Biochemist: The site on bacterial holo-[acyl-carrier-protein] synthase mixes greasy side chains with charges of both signs. How does a nanobody cover the former without stranding the latter away from water?

The target sequence is: MFSVGTDIVAISRISEELAERILSEEEKKIYNSFKSVKRKKEFVAGRFAAKEAFIKAYGEKNLDFKKIEFLKDENGKPIPGKKLKKLLNDIELQVSISHEKEYAIAVVIVLRRDEK

The starting nanobody is: QVQLVESGGGLVQAGDSLRLSCAASGRTLLNDADGWFRQALGKEREFVAVIRLIFGENYYTDSVKGRFTISRDNAKNTVYLQMNSLKPEDTAVYYCARGRGSSSRPEPLESEVDYWGQGTQVTVSS

Modelled complex:
Amino acid sequence: MFSVGTDIVAISRISEELAERILSEEEKKIYNSFKSVKRKKEFVAGRFAAKEAFIKAYGEKNLDFKKIEFLKDENGKPIPGKKLKKLLNDIELQVSISHEKEYAIAVVIVLRRDEK
Amino acid sequence: QVQLVESGGGLVQAGDSLRLSCAASGRTLLNDADGWFRQALGKEREFVAVIRLIFGENYYTDSVKGRFTISRDNAKNTVYLQMNSLKPEDTAVYYCARGRGSSSRPEPLESEVDYWGQGTQVTVSS
């Protein structure tokens, strides 16, 4: 069985304070690697959207945003970080993030084993 | 499970001030949107104010901007609505509300509210 969550985030609502509240230490390293404020805001909006989408798909609202960690692979694709993998155990996850000038969107799919 | 209990309503004169309180049971989550809606007799319930800790935002419907202030005391797990310069059109039942709100809009929809208080009557006479 799989569950799907999505969220859309207005990039204009992104601030440094929001980044400090939601980003893990490893995500902050990615955030700090960007040179422009625009790129930083896009990154935070995308990660916030992904974290919210995960909460909707996973079905547990009482989660620390910093533990819902999305890092990136060599091609820049978002992937679960160590903190999120610990939460998932044997649950598989797929995530996609897209953005344009005003909004970021994320889709998260969590797949639980069929025996359940 | 969250329970919300409003207090502080009453009968006041136009121009007076009143402070509503909303005590919440249970834990407040970082992305909780706490706010107030109101329903005047014979009208649909309408948005008044919301506080979003995660965004560091307070947002108000136009008719109350500059007169109403929403705030939160984390130690008491309580949300307040300070209502100044009250007008007869502010007369309504005021409901405390909690939900996740929207990531793209500051104003929450009524359908996005997960928990409602019982309501407290505010009556503003001229």

Structural biologist: Structures and outcomes here are computed, not measured, with each effect reflecting a model's assessment of the interface. Numbering runs sequentially along each chain, not by an antibody scheme. Each variant is compared with the best design so far, the reference.

Biochemist: In the binder's CDR3, Ser104 rests against target Ile8 and Tyr103. What is the predicted impact of Ser104Leu?

Structural biologist: Predicted binding strength decreases. Leucine meets the same strand residues, so its bulk seems to buy nothing.

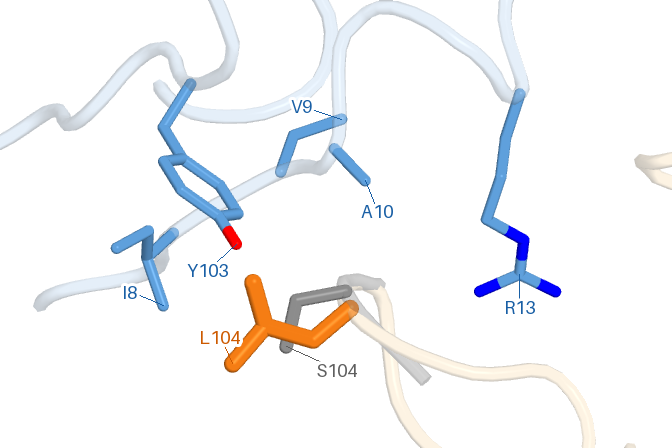
Ser104Leu near target Ile8 and Tyr103, with the old side chain gray, the new one orange and target residues blue. Here and below, any dashes link polar atoms that lie close in one sampled model; the description keeps to bonds found in a majority of the models.

Biochemist: Phe55 in CDR2 lies against target Arg13, Leu18 and Phe48. Is Phe55Val worth synthesizing?

Structural biologist: No, it is predicted to bind far worse. No reliable binding arrangement emerges. Valine is probably too small to replace the ring on this largely hydrophobic patch.

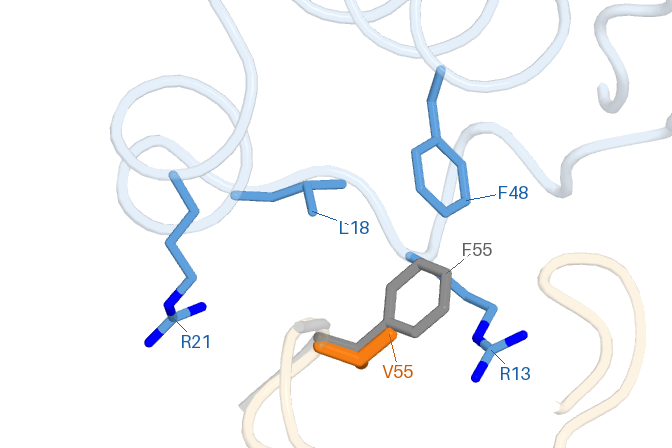
Phe55Val laid onto the earlier design's pose, with target Arg13, Leu18 and Phe48.

Biochemist: Asn31 in CDR1 hydrogen-bonds to target Glu52 and touches Phe65. Is Asn31Arg expected to strengthen binding?

Structural biologist: No, it weakens predicted binding. Arginine forms a salt bridge with target Glu52 and contacts Ile55 and Phe65. Those contacts don't explain the loss, though accommodating a large, charged group may be costly.

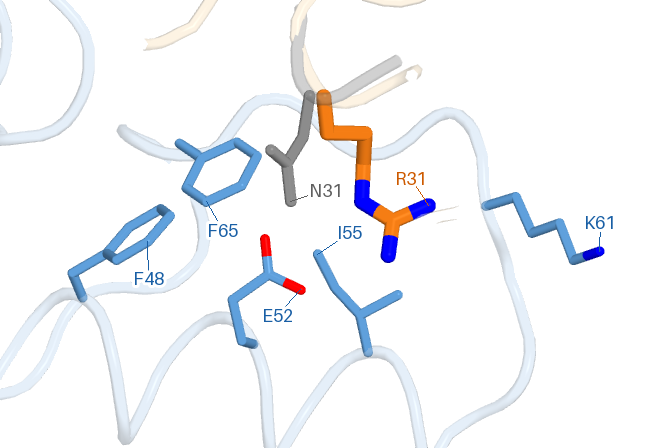
Asn31Arg with target Glu52, Ile55 and Phe65.

Biochemist: Arg105 in CDR3 makes a backbone hydrogen bond to target Arg13. Would Arg105Thr hurt the modelled grip?

Structural biologist: Yes, severely. Threonine only grazes target Arg13. Binder Phe55 gains target Val9, but binder Ile54 loses target Ile22, and binder Ser103 loses target Ala10 and Phe48. The mutation may disturb how the loops sit.

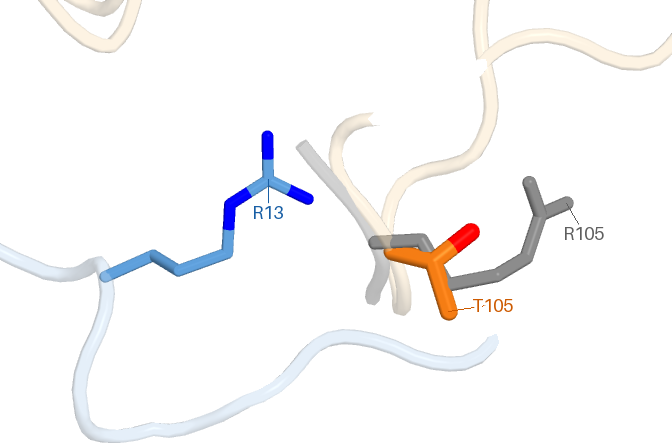
Arg105Thr beside target Arg13.

Biochemist: Back to binder Ser104, against target Ile8 and Tyr103. Which way does predicted binding move with Ser104Ile?

Structural biologist: Downward. Isoleucine keeps target Ile8 but loses Tyr103, and binder Ser103 comes off target Phe48. Together with leucine, this suggests that bulky aliphatic groups fit poorly here.

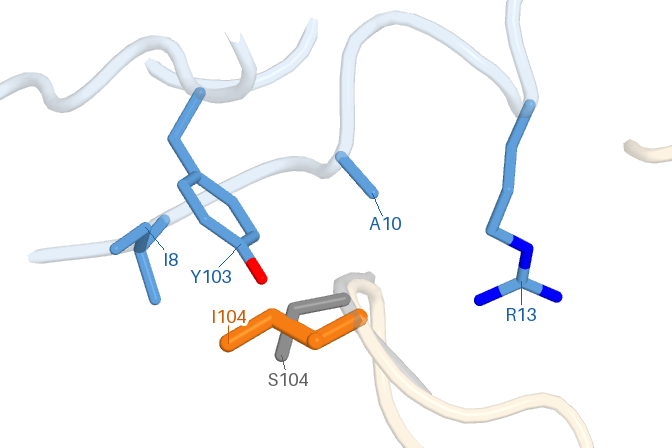
Ser104Ile with target Ile8 and Tyr103.

Biochemist: Gly56 in CDR2 just brushes target Arg21. Is Gly56Ser predicted to make the binder stickier?

Structural biologist: Yes, and this variant becomes the reference. Serine hydrogen-bonds to target Arg21, plausibly helping by giving that charged group another polar partner. The gain comes although binder Arg105 loses its backbone bond to target Arg13.

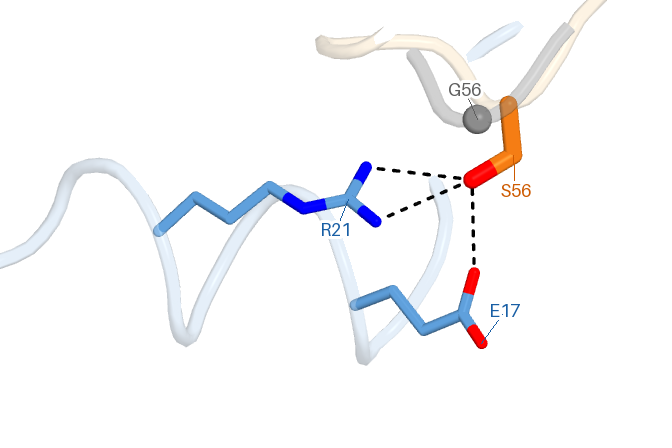
Gly56Ser with target Glu17 and Arg21.

Biochemist: Next door, binder Glu57 forms a salt bridge with target Arg13. What does Glu57Trp do?

Structural biologist: Computed binding strength falls sharply, and the complex cannot be placed with confidence. Trading a negative charge for a bulky neutral ring probably deprives the arginine of an important partner.

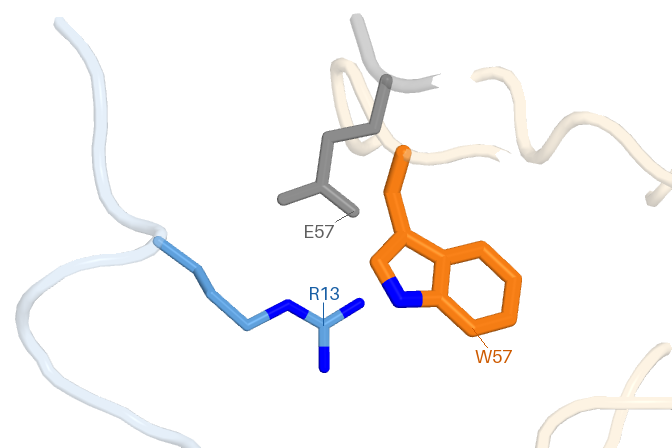
Glu57Trp beside target Arg13.

Biochemist: Arg100 in CDR3 salt-bridges to target Glu52 and leans on Ile55 and Lys61. Is Arg100Met worth making?

Structural biologist: No, expected binding is much worse. Methionine finds no stable contact, and the binder shifts. Its Phe55 gains target Val9, but its Leu30, Asn31 and Ser102 lose their links to target Arg21, Glu52 and Arg13, respectively. The charge pair may help position the whole nanobody.

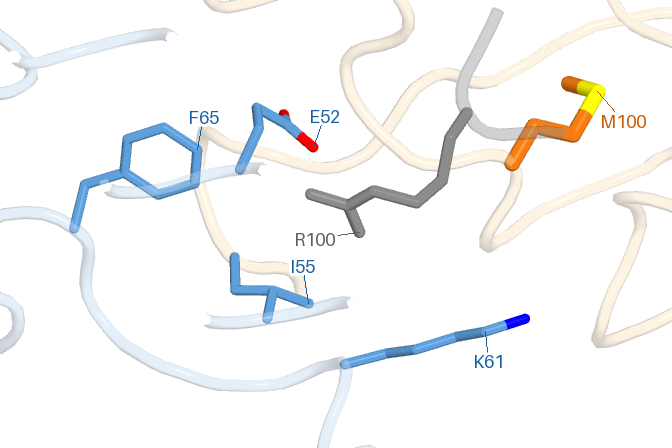
Arg100Met with target Glu52, Ile55 and Lys61.

Biochemist: Arg100Glu reverses the charge in that same bridge to target Glu52. Is stronger binding expected?

Structural biologist: No, the prediction is far weaker binding. Glutamate makes no lasting contact and is presumably repelled by target Glu52. Both replacements point to a need for arginine's charge and reach.

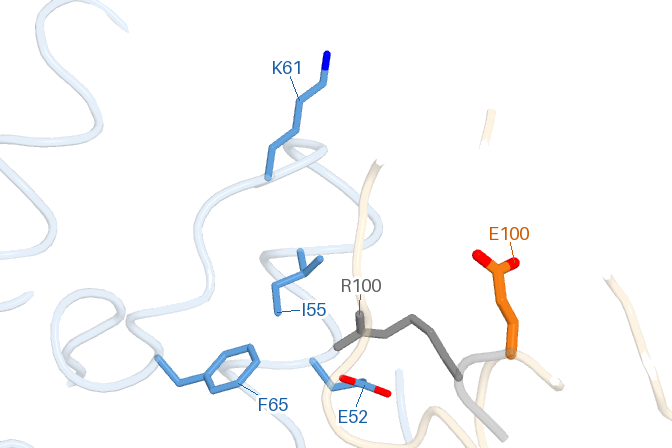
Arg100Glu with target Glu52, Ile55 and Lys61.

Biochemist: Ser103 in CDR3 hydrogen-bonds to target Asp7 and touches Val9 and Phe48. Its backbone bonds to target Arg13 and to the backbone of Ala10. Would Ser103Thr loosen the predicted grip?

Structural biologist: Yes, greatly. Threonine keeps most of those contacts, touches target Glu52 and bonds to the Ile8 backbone, but loses the Ala10 bond. Binder Arg105 regains its bond to target Arg13, while binder Arg100 leaves target Lys61. Branching so near the main chain may spoil the backbone pairing.

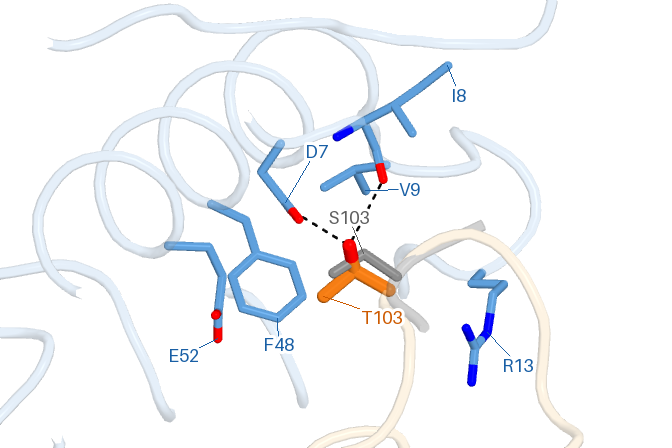
Ser103Thr with target Asp7, Ile8, Val9, Phe48 and Glu52.

Biochemist: Where does computed binding go with Glu57Tyr, which replaces the binder's salt bridge partner for target Arg13?

Structural biologist: Steeply downward. Tyrosine hardly reaches that arginine, although binder Arg105 recovers its backbone bond to it. A neutral aromatic seems a poor substitute for the carboxylate.

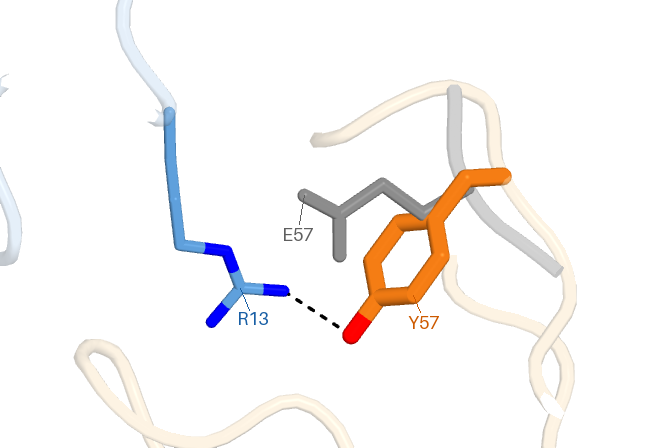
Glu57Tyr beside target Arg13.

Biochemist: Glu57Asp keeps the charge that pairs with target Arg13. Is this variant expected to be stickier?

Structural biologist: No, it is predicted to be much less sticky. There is no trustworthy structure to read contacts from. Aspartate is a methylene shorter, so geometry may matter alongside charge.

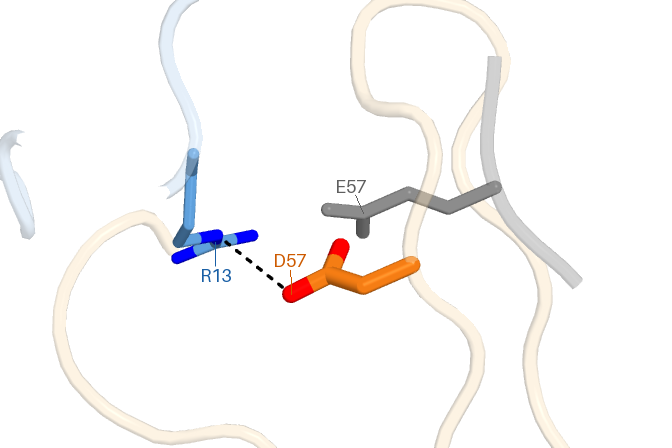
Glu57Asp beside target Arg13.

Biochemist: Binder Ser103 still engages target Asp7, Val9, Ala10, Arg13 and Phe48. What is the effect of Ser103Asn?

Structural biologist: Predicted binding strength increases, making this the reference, with Ser56 retained. Asparagine preserves all those contacts, including the backbone pairing. Binder Leu30 gains target Phe65 and binder Arg105 bonds to target Arg13 again, though binder Arg100 loses target Lys61. Unlike threonine, asparagine branches farther from the backbone, which may let it fill the space without displacing the loop.

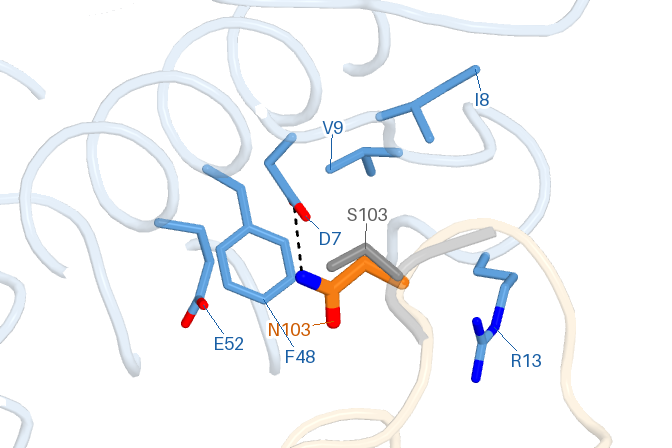
Ser103Asn with target Asp7, Val9, Arg13 and Phe48.

Biochemist: Binder Ser102 bonds through its backbone to target Arg13. Does Ser102Asp merit synthesis?

Structural biologist: No, modelled binding is far worse. Aspartate loses that bond and only skims target Glu52 and Lys56. Binder Asn103 loses target Val9 and Ala10, and binder Leu29 loses target Lys61. An acid near target Glu52 may push the loop out of place.

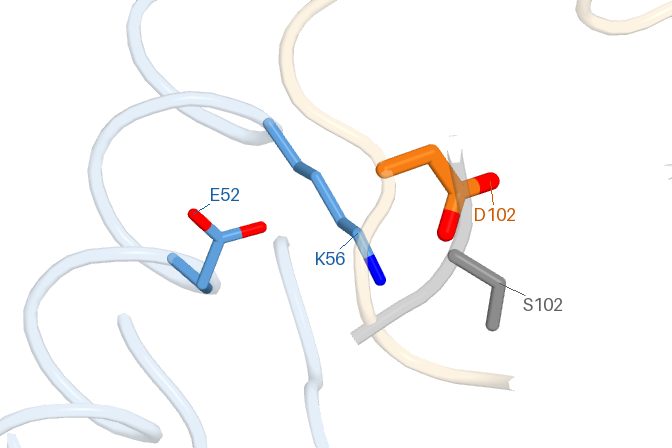
Ser102Asp near target Glu52 and Lys56, with the old binder laid onto the new pose.

Biochemist: In this reference, binder Glu57 still pairs with target Arg13. Is Glu57Asp expected to strengthen binding with Asn103 present?

Structural biologist: No, predicted binding weakens greatly. This time the salt bridge survives, while binder Asn103 gains a hydrogen bond to target Glu52 and loses its backbone bond to target Arg13. Perhaps the shorter acid can reach the arginine only at the expense of neighboring geometry.

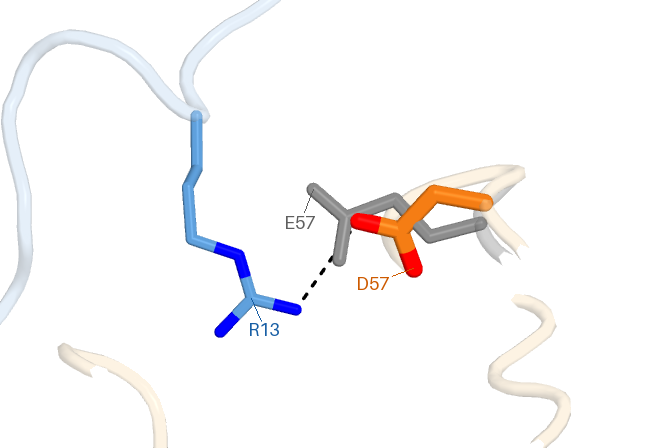
Glu57Asp with target Arg13.

Biochemist: Which design comes out best overall?

Structural biologist: The one carrying Gly56Ser and Ser103Asn. It is predicted to bind better than the starting nanobody, and its interface is modelled with confidence.

Its sequence is: QVQLVESGGGLVQAGDSLRLSCAASGRTLLNDADGWFRQALGKEREFVAVIRLIFSENYYTDSVKGRFTISRDNAKNTVYLQMNSLKPEDTAVYYCARGRGSNSRPEPLESEVDYWGQGTQVTVSS

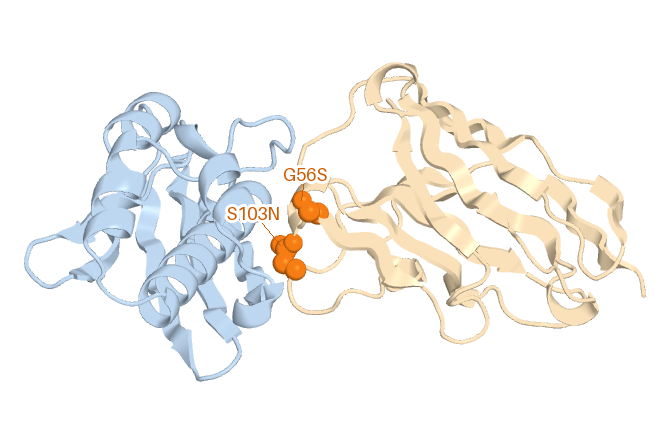
The whole final complex, with the target pale blue, the binder pale orange and the Gly56Ser and Ser103Asn side chains as orange spheres.

Biochemist: So what does this target want from a binder?

Structural biologist: The predictions favor a hydrophobic patch surrounded by precisely placed polar partners. On the binder, that means a large ring at 55 against target Leu18 and Phe48, glutamate at 57 for target Arg13, and arginine at 100 for target Glu52. Serine at 56 offers target Arg21 a hydrogen bond, while asparagine at 103 meets target Asp7 and keeps the backbone paired with Ala10.

They also favor keeping the binder's Asn31, Ser102, Ser104 and Arg105. They argue against shrinking Phe55, neutralizing either Glu57 or Arg100, shortening the former or reversing the latter's charge. An acid at 102, threonine at 103 and bulky aliphatic groups at 104 are disfavored too. As Asn31Arg and Glu57Asp suggest, a salt bridge alone is not enough: the side chain making it also has to fit.